Substitutions in a nanobody directed against a Rothia chemotaxis protein

The site considered here, on a chemotaxis protein from Rothia, poses a mixed chemical problem. Nonpolar side chains on its helices lie beside a strand with available backbone groups and loops bearing charged residues, so a nanobody must cover nonpolar surface while compensating polar groups for the water they lose.

Target sequence, possibly a single domain: MSNPVDSRQTVYGIPENIAYVHSEEFAKYSPTATYLANLANGELSVLQDSASIIWSIFEDPMSLQDAIDVLCEMYEQPIETMGPQIEGFIPELLSKGLLEAR

Starting nanobody: EVQLVESGGGVVQPGGSLRLSCAASGFTIRNYFLYWYRQAAGIERELIASILSRDSINYVDSVKGRFTISRDNSENTMYLQMNSLRAEDTGLYYCAAADMLKFYIDRDPLYWGQGTLVTVSS

All structures and outcomes below are computed predictions, untested by experiment. Numbering is sequential along each chain and follows no antibody scheme. Each candidate is made from and compared with the reference, the best design so far, initially the starting nanobody.

The first candidate combines L52F and R54S in CDR2 with D106L in CDR3. Binder L52 grazes target Y75, R54 forms a salt bridge with target E76, and D106 hydrogen-bonds to the backbone of target V46 and pairs with target K96. The predicted effect on target engagement is a large reduction. No reliable pose emerges; losing two salt bridges is a plausible cause, although the substitutions cannot be separated.

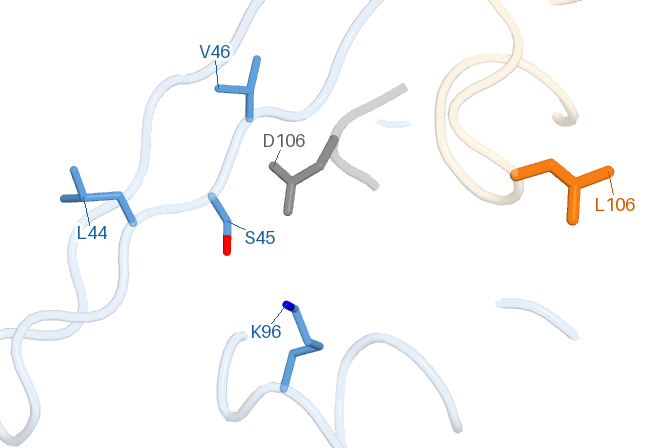
D106L overlaid on the reference pose near target S45, V46 and K96, with the old side chain gray, the new one orange and target residues blue. Only one of the repeated predictions is pictured each time, with dashes for its possible hydrogen bonds; only those that persist from model to model count as bonds in the text.

L52M alone replaces the CDR2 leucine that grazes target Y75. With it, the binder is predicted to hold the target more firmly, and this candidate becomes the reference. M52 lightly touches target T32 and I53, while binder M100 shifts its packing from target Q77 to Y75. Flexible, unbranched methionine may fit this space more easily, but such light contacts explain little.

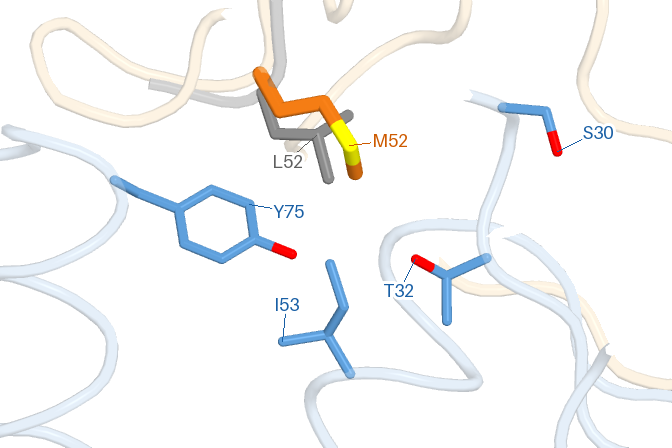
L52M beside target S30, T32, I53 and Y75.

The next candidate carries S50T, R54F and F103Y. Binder S50 has no stable contact, R54 pairs with target E76, and F103 in CDR3 sits among target I54, I86 and F89. Against the reference, the set is predicted to give a far poorer binder. Its placement is uncertain. Removing a charge pair and pushing a hydroxyl into nonpolar surroundings could each be costly.

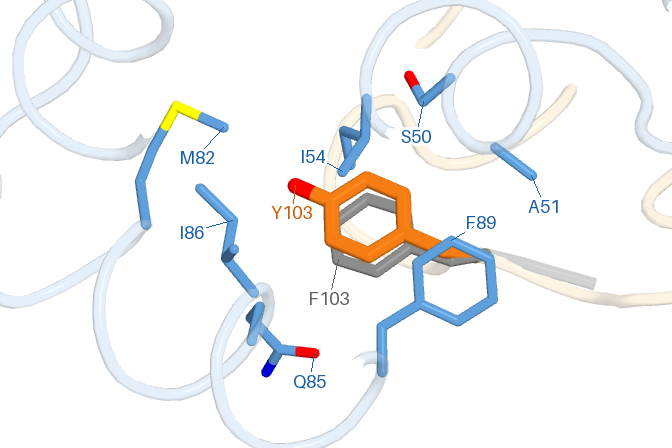
F103Y among target I54, M82, I86 and F89.

Y59W, D99H and I105E are applied together. Binder Y59 lacks a steady partner, D99 brushes target S50, and I105 packs against target L47, F89, E92, L93 and K96. Predicted binding deteriorates sharply, and no dependable pose results. Glutamate at 105 would bring negative charge onto a largely nonpolar patch beside target E92, a likely contributor.

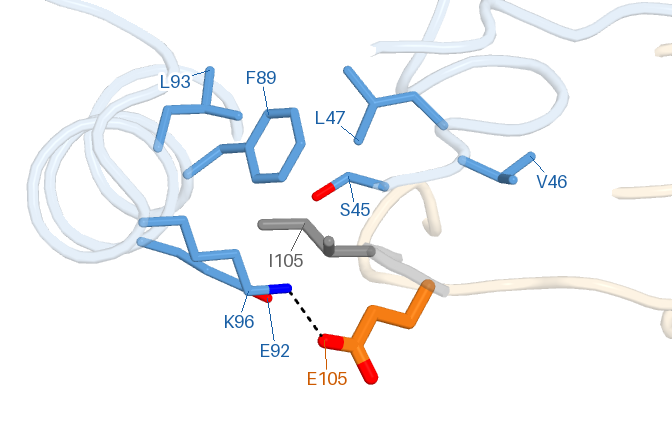
I105E near target L47, F89, E92, L93 and K96.

Another candidate joins N31Y in CDR1 to Y104L and D108T in CDR3. N31 hydrogen-bonds to target Q77, Y104 skims target V46, L47 and A51, and D108 just reaches target Q48. In terms of predicted binding, this is a large step backward. The new contacts are unresolved; the lost amide may matter, or Y104 may help shape its loop.

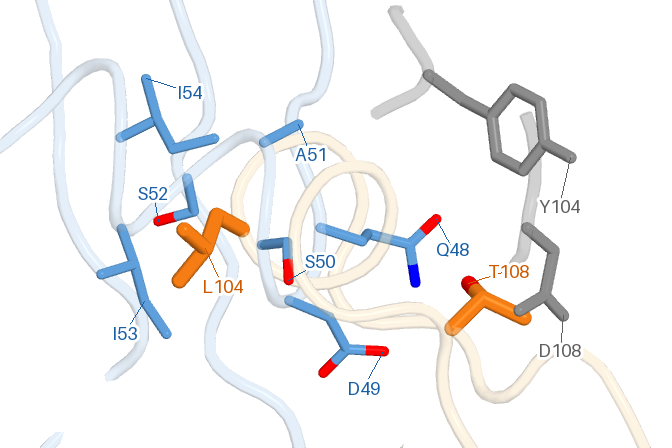
Y104L and D108T overlaid on the reference pose near target Q48, D49, S50 and A51.

K102T changes a CDR3 lysine in marginal contact with target S50. Carrying it, the binder is predicted to be impaired in binding. Threonine makes the same marginal contact, so the interface offers no explanation. A β-branched residue or the lost charge might alter the loop's conformation.

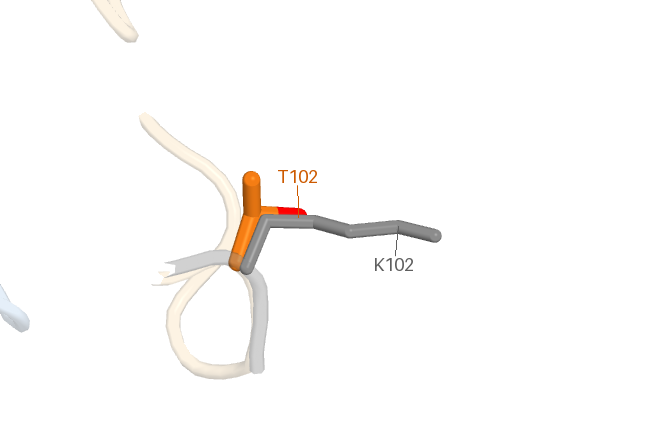
K102T, with no target residue near enough to be drawn.

D106K reverses the charge of the residue that bonds to the target V46 backbone and pairs with target K96. Computed target engagement is greatly reduced, with no credible pose. Lysine cannot accept hydrogen bonds as a carboxylate does and would face another positive charge, which suggests that aspartate helps anchor CDR3 to the strand.

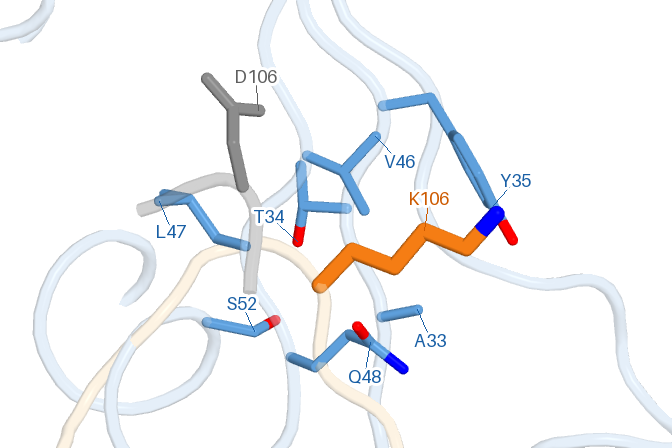
D106K overlaid on the reference pose near target Y35, V46, L47 and Q48.

D108I replaces the CDR3 aspartate at the fringe of target Q48. With this substitution, the binder is expected to hold the target less firmly. Isoleucine packs against target Q48, and a like-charge approach between binder D55 and target E76 disappears. Both changes look favorable, so the contacts do not account for the result.

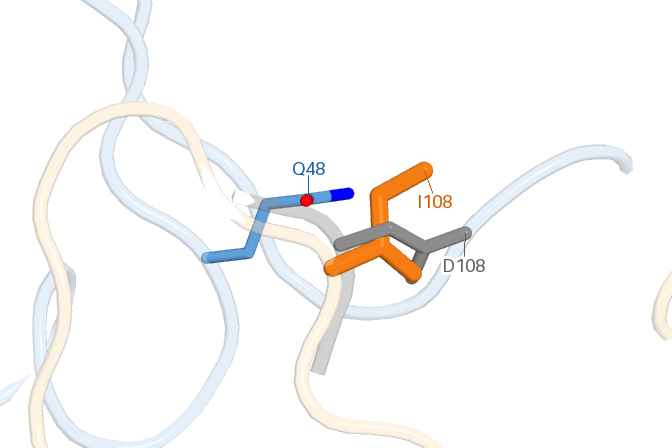
D108I beside target Q48.

S53L and I57T in CDR2 are next combined with D108I. In the reference, neither S53 nor I57 contacts the target steadily, and D108 grazes target Q48. The combination is predicted to give a better binder, and all three substitutions enter the reference. L53 packs against target M74 and Y75, I108 meets target Q48 and D49 as binder P109 leaves them, and T57 has no stable partner. Binder S50 and M52 also gain contact with target P31, and R54 bonds to the target E73 backbone. Since D108I alone is unfavorable, the gain presumably depends on the CDR2 changes. Leucine covering nonpolar helical surface is a plausible source, but it is not tested separately.

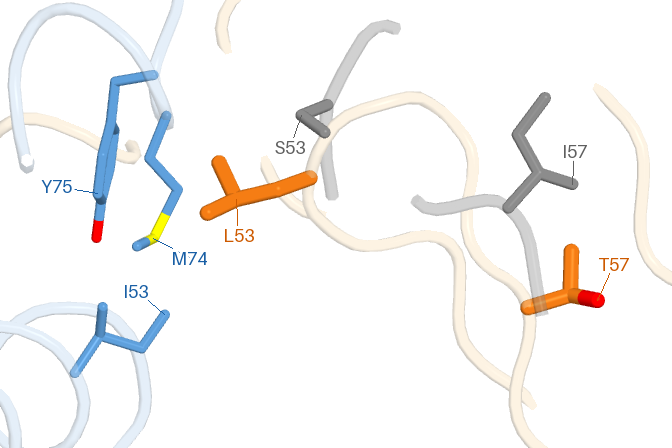
S53L and I57T with target I53, M74 and Y75.

D106M replaces the aspartate that still engages target V46 and K96. Modelled binding deteriorates severely, leaving no trustworthy pose. Because neutral methionine fares poorly, as lysine does, loss of the short carboxylate is a likelier common cause than charge repulsion alone.

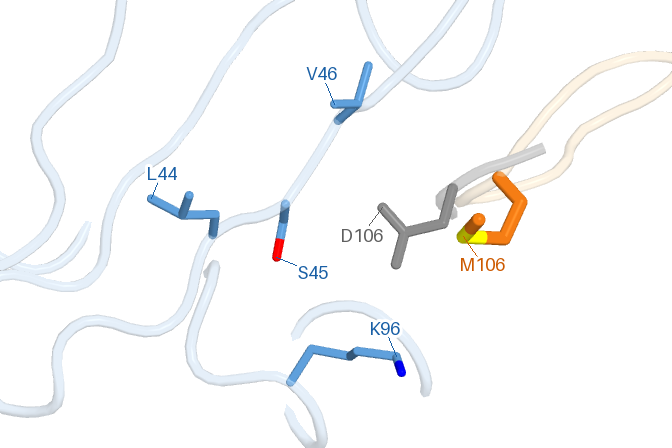
D106M near target L44, S45, V46 and K96.

F103E, Y104W and I108V all alter CDR3. F103 lies against target I54, M82, I86 and F89, Y104 brushes target L47, A51 and F89, and I108 rests on target Q48 and D49. For predicted binding, the set is a major step back. No pose is well supported, but burying a carboxylate in place of the phenyl ring would probably carry a heavy desolvation cost.

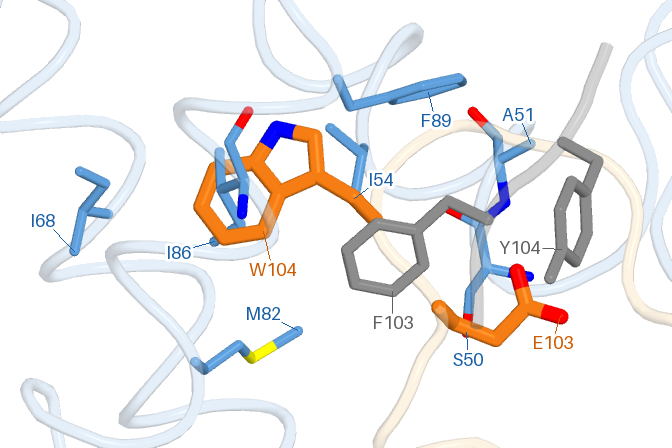
F103E and Y104W overlaid on the reference pose near target I54, M82, I86 and F89.

N58R lengthens a CDR2 residue that only just reaches target P31. Carrying it, the binder is improved in predicted binding and becomes the reference. R58 packs against target F26 and hydrogen-bonds to the target P31 backbone, although binder L47 loses contact with target K28. Arginine probably suits this loop because it combines reach, packing surface and hydrogen-bond donors.

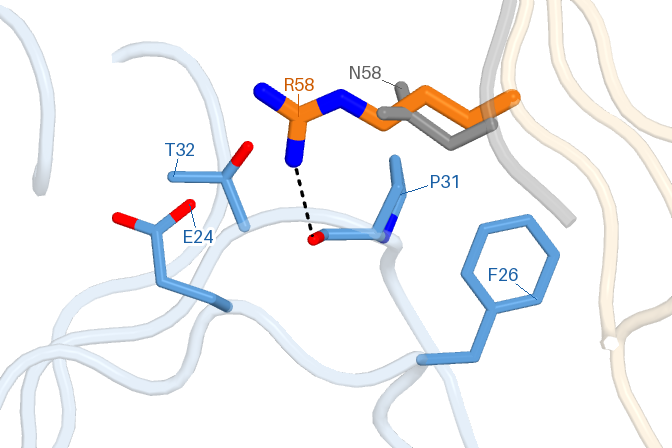
N58R beside target E24, F26, P31 and T32.

R54V, F103T and I105N are introduced together. R54 pairs with target E76 and bonds to the backbone of target E73 and M74, while F103 and I105 cover the nonpolar surface around target F89. The computed effect is much weaker target engagement. The binder cannot be placed reliably; these replacements would be expected to sacrifice both polar bonds and hydrophobic burial, in unknown proportions.

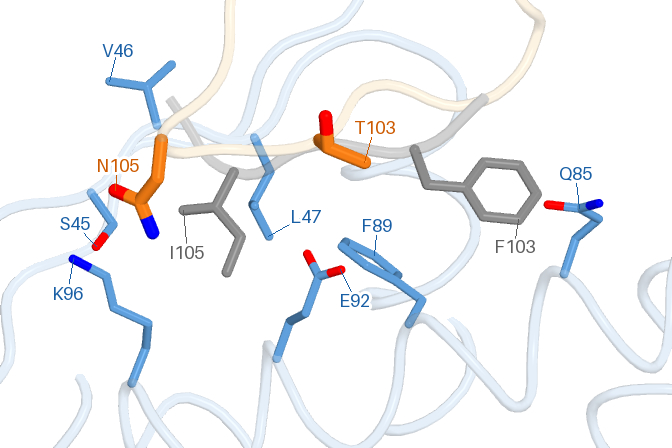
F103T and I105N overlaid on the reference pose near target L47, Q85, F89 and E92.

M100Y changes a CDR3 residue that packs against target Y75 and makes a backbone hydrogen bond with target S50. With it, the binder is predicted to grip the target less firmly. Tyrosine keeps both contacts and binder F103 gains target A51, but the bond from R58 to target P31 is lost, as is the packing of M52 on target D49 and L101 on target Q77. The rigid ring may displace neighboring parts of the interface.

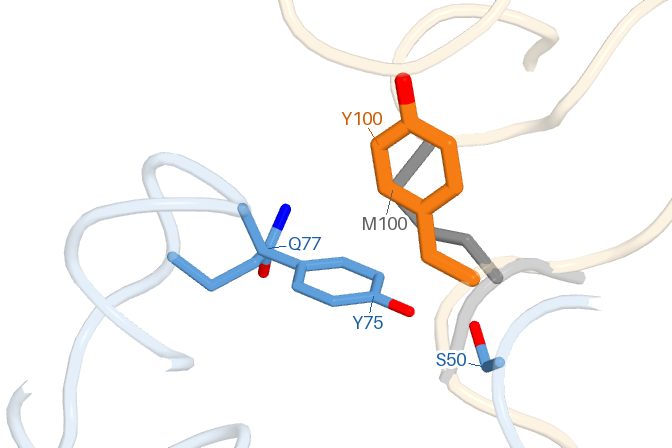
M100Y beside target S50, Y75 and Q77.

R54D, R58S and F103E replace residues that engage target E76, target F26 and P31, and the nonpolar helical surface, respectively. Against the reference, they are predicted to leave a much poorer binder. No convincing pose is obtained. An acid facing target E76, another in nonpolar surroundings and the shorter reach at 58 could all contribute.

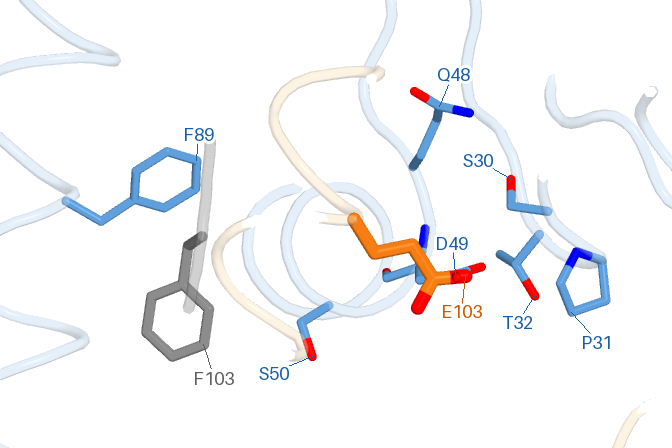
F103E overlaid on the reference pose near target P31, D49, S50 and F89.

A further candidate carries Y59W, M100H and R107L. Y59 and R107 lightly touch target F26 and Q48, respectively, and M100 contacts target S50 and Y75. Predicted binding declines. W59 has no steady contact, whereas H100 and L107 keep their predecessors' partners. Among other shifts, binder L47 exchanges packing on target S30 for a backbone bond to target K28, and M52 loses target P31 and D49. The D49 loss recalls M100Y and may reflect a ring at 100, though that change is not isolated here.

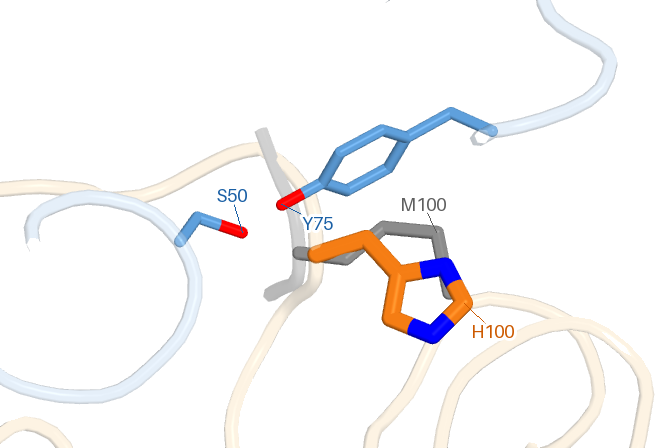
M100H beside target S50 and Y75.

L53N, L101V and Y104N span CDR2 and CDR3. L53 covers target M74 and Y75, L101 meets target Q77 and M82, and Y104 skims target L47, A51 and F89. In terms of computed binding, this is a large setback. The geometry is uncertain, but shorter or more polar side chains would plausibly leave nonpolar target surface uncovered.

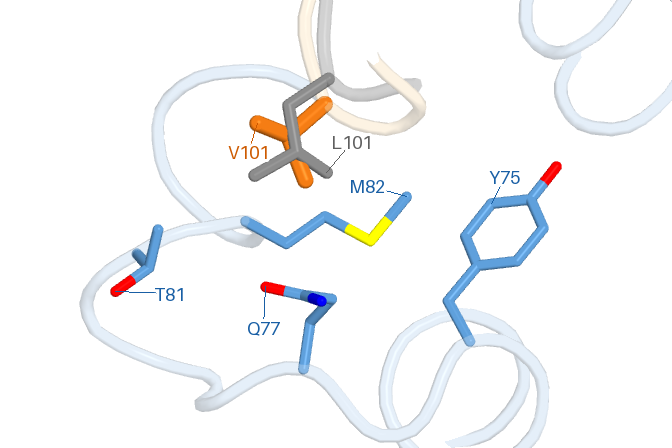
L101V near target Y75, Q77, T81 and M82.

R107E reverses the charge of a CDR3 residue in glancing contact with target Q48. Carrying it, the binder is predicted to bind less well. Glutamate keeps that contact and binder L53 gains target I53, but R58 loses its bond to target P31. The effect may be indirect, since the local contacts do not explain it.

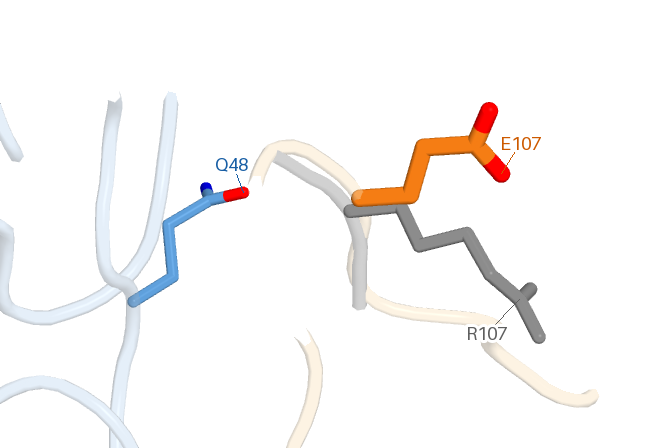
R107E beside target Q48.

The best design overall carries L52M, S53L, I57T, N58R and D108I. It is predicted to bind far better than the starting nanobody, and its interface is modelled with confidence.

Final sequence: EVQLVESGGGVVQPGGSLRLSCAASGFTIRNYFLYWYRQAAGIERELIASIMLRDSTRYVDSVKGRFTISRDNSENTMYLQMNSLRAEDTGLYYCAAADMLKFYIDRIPLYWGQGTLVTVSS

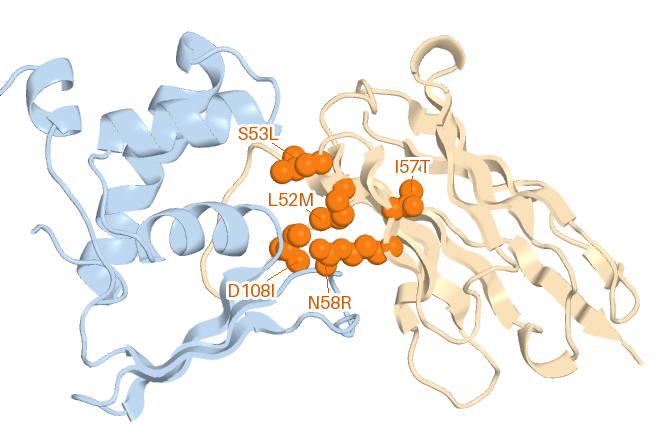
The final complex, with the target pale blue, the binder pale orange and side chains that differ from the start shown as orange spheres.

The predictions favor a CDR3 that presents nonpolar side chains to the target helices: F103 among target I54, M82, I86 and F89, I105 against target L47, F89 and L93, and L101 on target M82. These assignments rest on contacts and combined substitutions. Single substitutions give more direct support to aspartate at 106, beside the target V46 backbone, and to flexible methionine at 52 and 100.

In CDR2, the predictions favor leucine at 53 over target M74 and Y75, arginine at 54 facing target E76, and arginine at 58 reaching target F26 and P31. Binder N31 and Y35 add hydrogen bonds to target Q77 and D49, and framework residues rest against the target loop from F26 to P31.

The predictions argue most clearly against replacing binder D106, and also disfavor combinations that put polar or charged groups at 103 or 105 or remove R54. Rings at 100 and the substitutions tried at K102 and R107 accompany smaller predicted losses, so even a residue with little target contact should not be assumed free to change.